The target is molybdenum cofactor guanylyltransferase from Alcanivoracaceae.

Target sequence: MVDYTLIILAGGQGQRMGGADKGLVELDGKPLVAHLLDNLLPRPSRIVISANRNIDRYHAWGDEVVADLREGFCGPLAGLETALAASHGLCLCLPCDLLKPAAEMIEGLLASASSEHICVVHDTLRRQPLCLALYAEHWQGALGDYLDAGKRSAHGWLDQVPVHPVTISTPLQNLNDIEKRIYE

Starting minibinder, 72 residues: MLENLTPLEFAALVLKAARKLGFSPEEFREAIREFVKNFGKPLGLYDFFMRFYNRRYGRNLSLEEFDRWVEE

Structure prediction before any mutation:
């Protein structure tokens, strides 16, 4: 059994989604963050949730809930930066709107994990830049440098660091379509 | 209670106060000294303090130089 910390990126990008907190949007009467965790195997030893709102609610699922230490809107990498500063060892990073993480994905990330690179998921459609495996101590500094330079693109960061692709056989699902229906 | 805060929670309060109240470099230094008194120098958060300081006050200290400045 591989011991890992799961980082869930639930930090709102401010006004991108009209103020909705993605992780707490309900599908079939259950928040998205709960759907993610209910389907995640193998289970993490520790859960850190990056969230800038509703922190009290996220504590129902996170062992720690962290708001961005970096001021202003700096994108999802700012949430990852803060979560890494609060973590040690092997971390897996997933966005909160990932409904059914395939066991293939988690197992692949864990099997390829190394302190010498960041693992990044490639599904059948594209590189998924927020589905990662990385050792916290090795990459927090590099991420901090990237964000200090005023850059925010997750793909852009991954282009600058050593990465190892983890290819999975199915497309990952997001909830953009469901979010549109909720706001109709 | 401040005594019951995790290092992360305390760090968040320091950075929020520095922004909202407009800490001088000296005021920031004293806040970091209080953090260190309670939690030592956990690498991730201490590095974050250095980065915050450099960006906010237009400096380019290494972690070693930042640490020396905090302890002066």
């Amino acid at each position: 059994m591989v011991d890992y910390t799961l980082i869930i990126l639930a930090g709102g990008q401010g006004q991108r989604m009209g103020g909705a907190d993605k992780g707490l949007v309900e599908l079939d009467g259950k928040p998205l963050v709960a759907h993610l965790l209910d389907n995640l195997l193998p289970r993490p030893s520790r859960i850190v949730i990056s969230a800038n709102r509703n922190i009290d609610r996220y504590h129902a699922w996170g062992d720690e809930v962290v708001a961005d230490l970096r001021e202003g809107f700096c994108g999802p990498l700012a949430g990852l930066e803060t979560a890494l500063a609060a973590s040690h060892g092997l971390c897996l990073c997933l966005p909160c709107d990932l409904l059914k993480p395939a066991a293939e994905m988690i197992e692949g990330l864990l099997a390829s994990a190394s302190s010498e690179h960041i693992c990044v998921v490639h599904d059948t459609l594209r590189r998924q830049p927020l589905c990662l495996a990385l050792y916290a101590e090795h990459w927090q500094g590099a991420l901090g440098d990237y964000l200090d330079a005023g850059k925010r693109s997750a793909h852009g960061w991954l282009d600058q660091v050593p990465v190892h692709p983890v290819t999975i056989s199915t497309p990952l699902q997001n909830l953009n379509d469901i979010e549109k229906r909720i706001y109709e | 209670m401040l005594e019951n805060l995790t290092p992360l929670e305390f760090a968040a309060l320091v950075l929020k106060a520095a922004r909202k109240l407009g800490f001088s470099p000296e005021e920031f230094r004293e806040a970091i000294r209080e953090f260190v008194k309670n939690f030592g120098k956990p690498l991730g958060l201490y590095d974050f303090f250095m980065r915050f300081y450099n960006r906010r006050y237009g400096r380019n200290l290494s972690l070693e130089e930042f640490d020396r400045w905090v302890e002066e």

All structures and effects on binding described here are computed, not measured.

## Mutant 1

The binder mutations M50→R in helix 3 and E71→R in helix 4 are together predicted to be advantageous. Neither position keeps a lasting contact with the target before or after, so the contacts do not explain the gain. Both mutations make the binder more positive, which might suit the acidic residues around the site. This mutant becomes the running best.

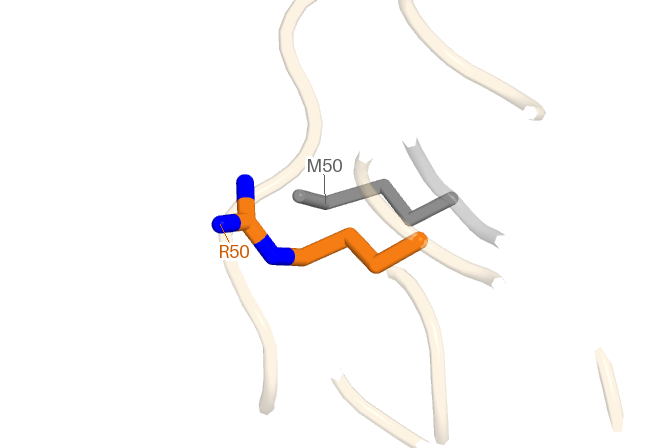
Binder M50→R, with the old side chain gray and the new one orange; target residues, blue in the close-ups, are too distant to appear here. Only one of the repeated predictions is pictured each time, with dashes for its possible hydrogen bonds; a bond that most other predictions lack is treated as absent in the text.

## Mutant 2

Combining L8→V in helix 1 with E72→Q at the binder's C-terminus is predicted to be severely damaging. L8 rests against target V66 and L69, whereas E72 has no regular partner on the target. The mutant cannot be placed reliably, so there are no new contacts to show which mutation is responsible. Neither is kept.

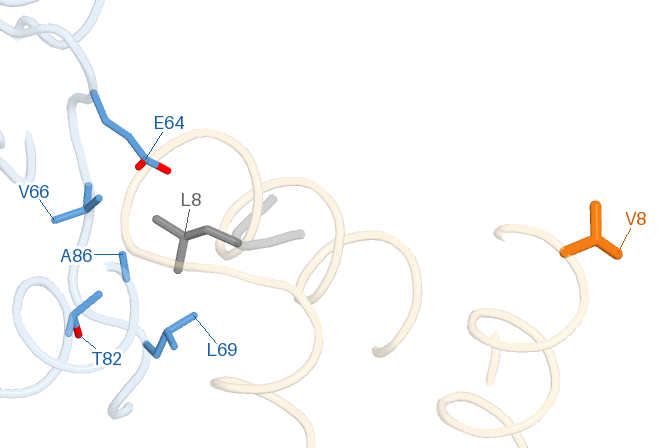
Binder L8→V, overlaid on the earlier pose near target V66 and L69.

## Mutant 3

With N4→D in the binder's N-terminal loop and F48→I in helix 3, the complex is predicted to be strongly destabilized. F48 lies against target L69, R70 and E81, while N4 does not engage the target. No dependable binding mode emerges. A β-branched isoleucine may fit this helical position poorly, though the added negative charge could also contribute. Mutant 1 remains the running best.

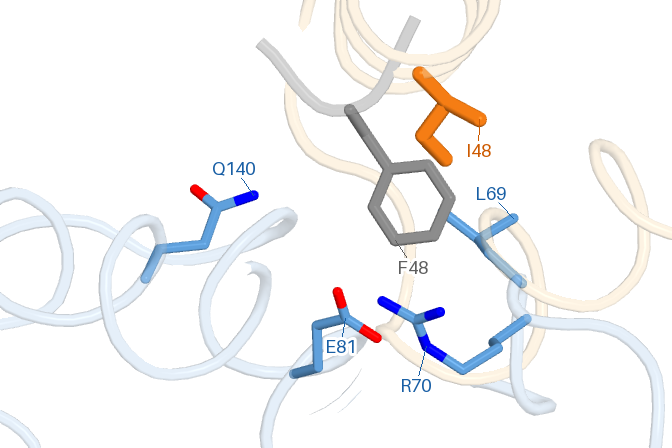
Binder F48→I, superimposed on the earlier pose beside target L69, R70 and E81.

## Mutant 4

L8→M and F48→Q in the binder are predicted to stabilize the complex greatly. M8 keeps leucine's contacts with target V66 and L69 and extends to T82, A85 and A86 on a target helix. Q48 stays against target L69 and E81, gives up R70, and donates a hydrogen bond to E81, which phenylalanine cannot do. Broader nonpolar contact, a polar partner for the carboxylate, or both could explain the gain. Both mutations are carried forward.

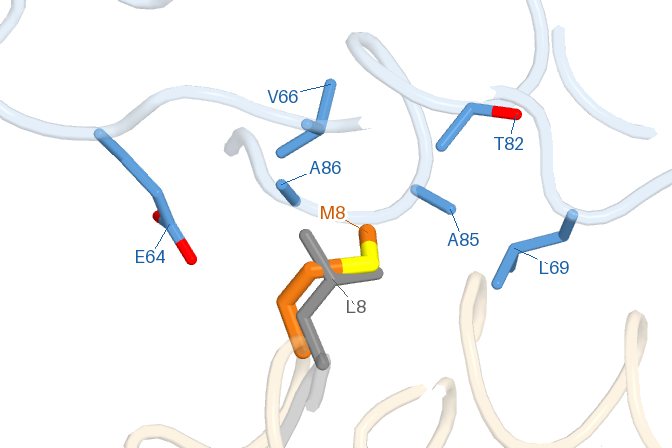
Binder L8→M among target V66, L69, T82, A85 and A86.

## Mutant 5

The binder pair M8→Q and R51→N is predicted to be highly damaging. In the running best, R51 on helix 3 forms salt bridges with target D145 and D148 and hydrogen bonds to the backbone of G141 and G144. Asparagine lacks that charge and reach, while glutamine would bring an amide into the largely nonpolar surroundings of M8. Either could be why the mutant has no trustworthy placement. Both are dropped.

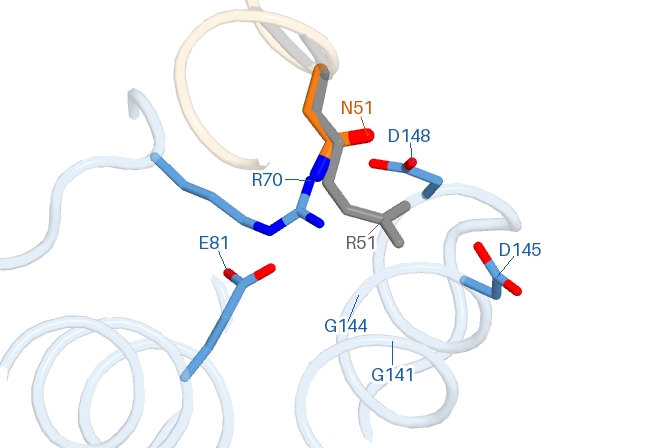
Binder R51→N, laid onto the earlier pose with target G141, G144, D145 and D148.

## Mutant 6

On its own, binder M8→V is predicted to be tolerated, with little change either way. Valine retains target V66 and A86 and adds E64, but loses L69, T82 and A85. Methionine's longer reach therefore seems dispensable in this background. Mutant 4 stays the running best, with M8.

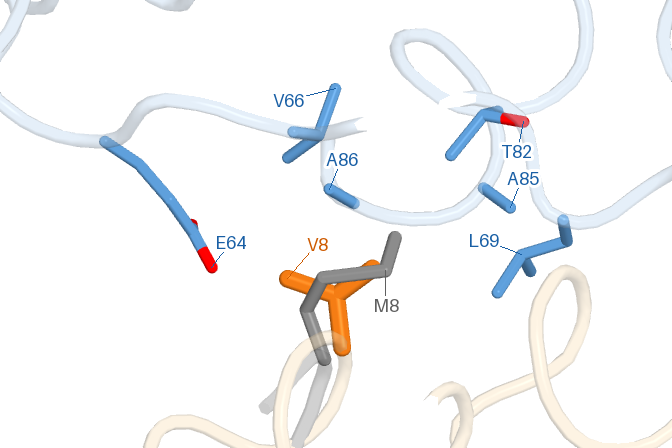
Binder M8→V near target E64, V66, L69 and A86.

## Mutant 7

A12→L in binder helix 1 and R55→N in helix 3 are predicted to destabilize the complex sharply. A12 only grazes target L69, and leucine makes fuller contact with it. N55 has no persistent partner, and the mutation removes a positive charge from beside target R70. Both changes look helpful locally, so the contacts do not explain the loss. One possibility is that extra bulk at position 12 hinders the seating of helix 1. Neither is retained.

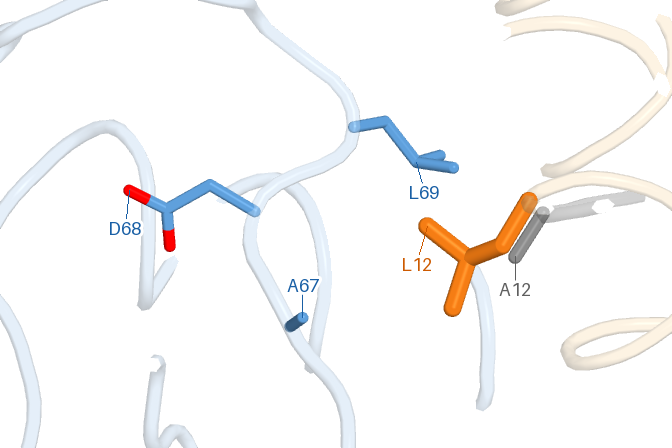
Binder A12→L facing target A67, D68 and L69.

## Mutant 8

The single binder mutation Q48→M is predicted to be advantageous. Methionine keeps the contacts with target L69 and E81, loses the hydrogen bond to E81, and reaches A85. That hydrogen bond is evidently not essential, and a flexible nonpolar chain appears to suit the space between L69 and the target helix better. The running best now carries M48.

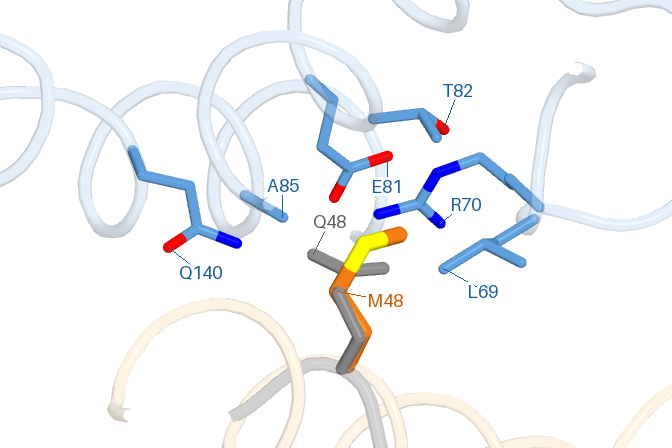
Binder Q48→M alongside target L69, E81 and A85.

## Mutant 9

Binder A12→R is predicted to be very damaging. Where alanine just brushes target L69, arginine presses on A67 and L69 and hydrogen bonds to the backbone of D68, and the binder shifts on the target. As with leucine, more local contact accompanies a worse result, suggesting that position 12 needs to be small for the rest of the interface to seat. A12 stays.

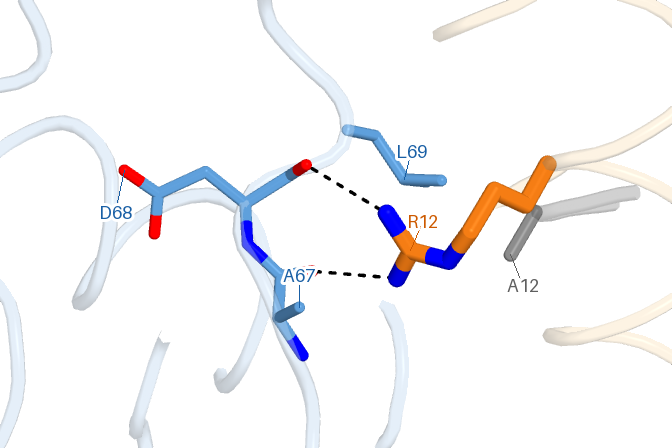
Binder A12→R next to target A67, D68 and L69.

## Mutant 10

For R19→M in binder helix 1 with G44→S in helix 3, the prediction is a large destabilization. R19 leans on the target's E71, and the backbone of G44 hydrogen bonds to target Q140. The mutant finds no convincing orientation. Losing a positive charge beside a glutamate may be costly, or a small polar serine may suit position 44 poorly, but the two cannot be separated. Mutant 8 remains the running best.

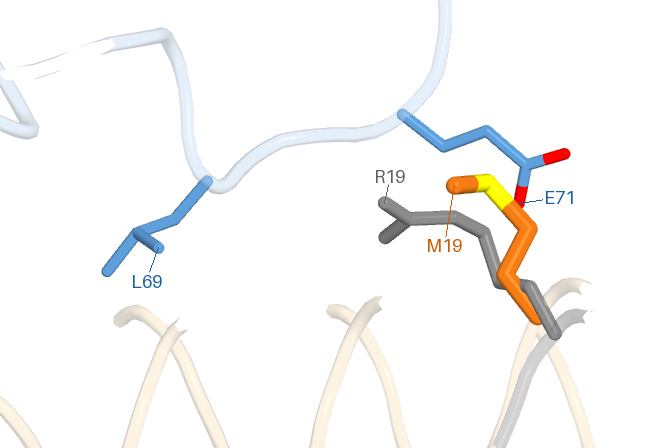
Binder R19→M, overlaid on the earlier pose by target L69 and E71.

## Mutant 11

Binder M8→V, now in the presence of M48, is again predicted to be tolerated without a clear gain. Valine holds target V66, L69 and A86 and exchanges T82 for E64. Nearby, binder T6 gains contact and a hydrogen bond with target E64, and binder A11 meets target L69. These adjustments may compensate for the shorter side chain. The running best keeps M8.

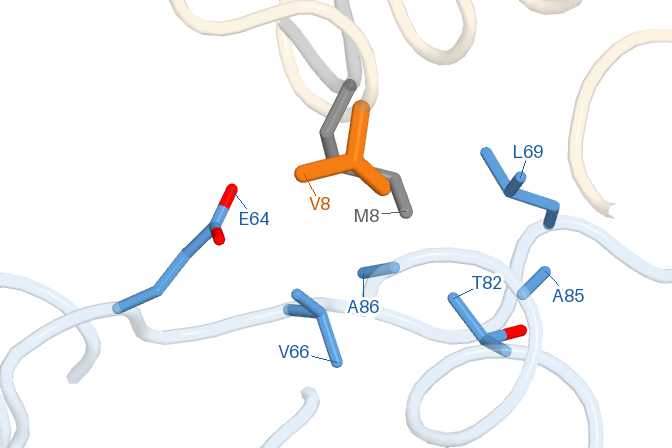
Binder M8→V with target E64, V66, L69, T82 and A86.

## Mutant 12

Together, M48→H and R51→D in binder helix 3 are predicted to destabilize the complex severely. The mutant's position on the target is uncertain, so any explanation rests on the old contacts. Aspartate would replace the salt bridges to target D145 and D148 with likely repulsion. Histidine would put a rigid, polar ring where methionine fits against target L69, E81 and A85. Both mutations are discarded.

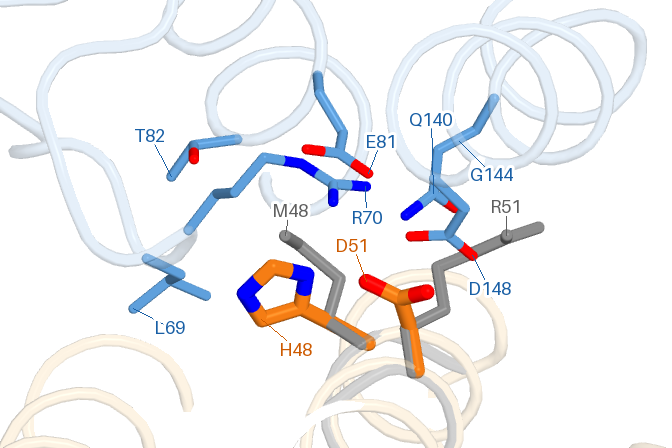
Binder R51→D and M48→H, superimposed on the earlier pose near target L69, E81, G144 and D148.

## Mutant 13

L43→N with R51→E, also in binder helix 3, is predicted to be strongly damaging. L43 makes only glancing contact with target Q140, whereas R51 pairs with target D145 and D148. No reliable complex is obtained. Charge reversal is a plausible cause, although losing leucine could also disturb the binder's own fold. The running best is unchanged.

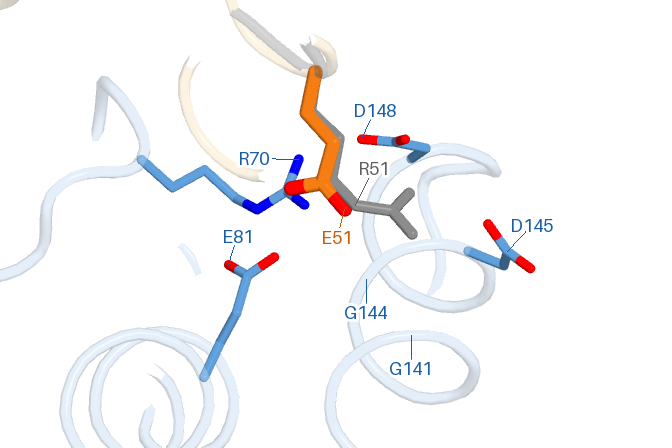
Binder R51→E, set onto the earlier pose beside target R70, D145 and D148.

## Mutant 14

K20→E in binder helix 1 and G44→M in helix 3 are predicted to stabilize the complex. Position 44 trades its backbone hydrogen bond to target Q140 for packing against L84, A85, A136, E137 and Q140. Position 20 stays out of the interface. Elsewhere, binder R56 gains a salt bridge to target E71, binder M48 reaches target T82, and binder M8 exchanges target L69 for E64. Filling space left open by glycine is the likeliest explanation, though G44→M is not tested alone. Both mutations enter the running best.

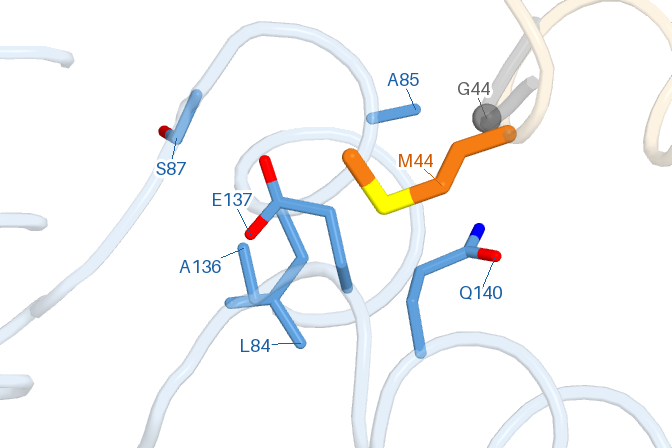
Binder G44→M amid target L84, A85, A136, E137 and Q140.

## Mutant 15

Introducing L45→Y and R51→V into binder helix 3 is predicted to be highly damaging. L45 only skims target L69 and A85, so tyrosine might crowd that spot. Valine cannot reproduce the salt bridges and hydrogen bonds that R51 makes along the target helix from G141 to D148. With no credible placement for the mutant, both explanations remain inferences, and neither mutation is kept.

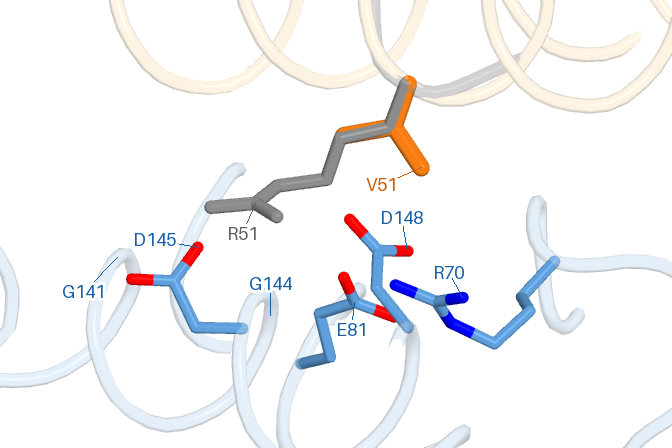
Binder R51→V, overlaid on the earlier pose with target G141, G144, D145 and D148.

## Final design and target preferences

Mutant 14 is the best overall and is predicted to form a far more stable complex than the starting design. It carries L8→M, K20→E, G44→M, F48→M, M50→R and E71→R.

Final sequence: MLENLTPMEFAALVLKAARELGFSPEEFREAIREFVKNFGKPLMLYDMFRRFYNRRYGRNLSLEEFDRWVRE

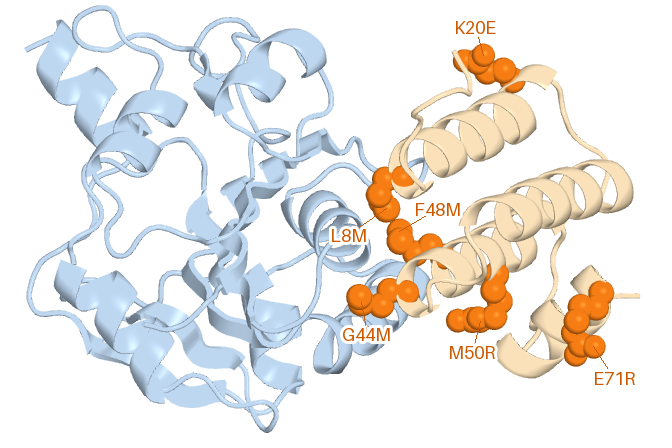
The final complex, with the target pale blue, the binder pale orange and side chains that differ from the start as orange spheres.

The predictions favor a nonpolar center on binder helices 1 and 3, bordered by positive charges. At position 48, flexible methionine does better than glutamine against target L69, E81 and T82. Methionine also appears to suit position 44, between target L84, A85 and the A136–Q140 stretch. Position 8, facing target V66 and A86, accepts methionine or valine in the later designs, while binder A11 and L15 cover target L69.

At the border, the predictions favor keeping binder R51 for target D145, D148 and the nearby backbone, and binder R19 and R56 beside target E71. Every mutant lacking R51 fares far worse, although each also carries a second mutation. Binder R50 and R71 help as a pair without lasting target contact.

The clearest thing to avoid is a large side chain at binder position 12, even one that adds contacts. Glutamine at 8, serine at 44, and isoleucine or histidine at 48 also warrant caution, though their predicted cost is seen only in double mutants.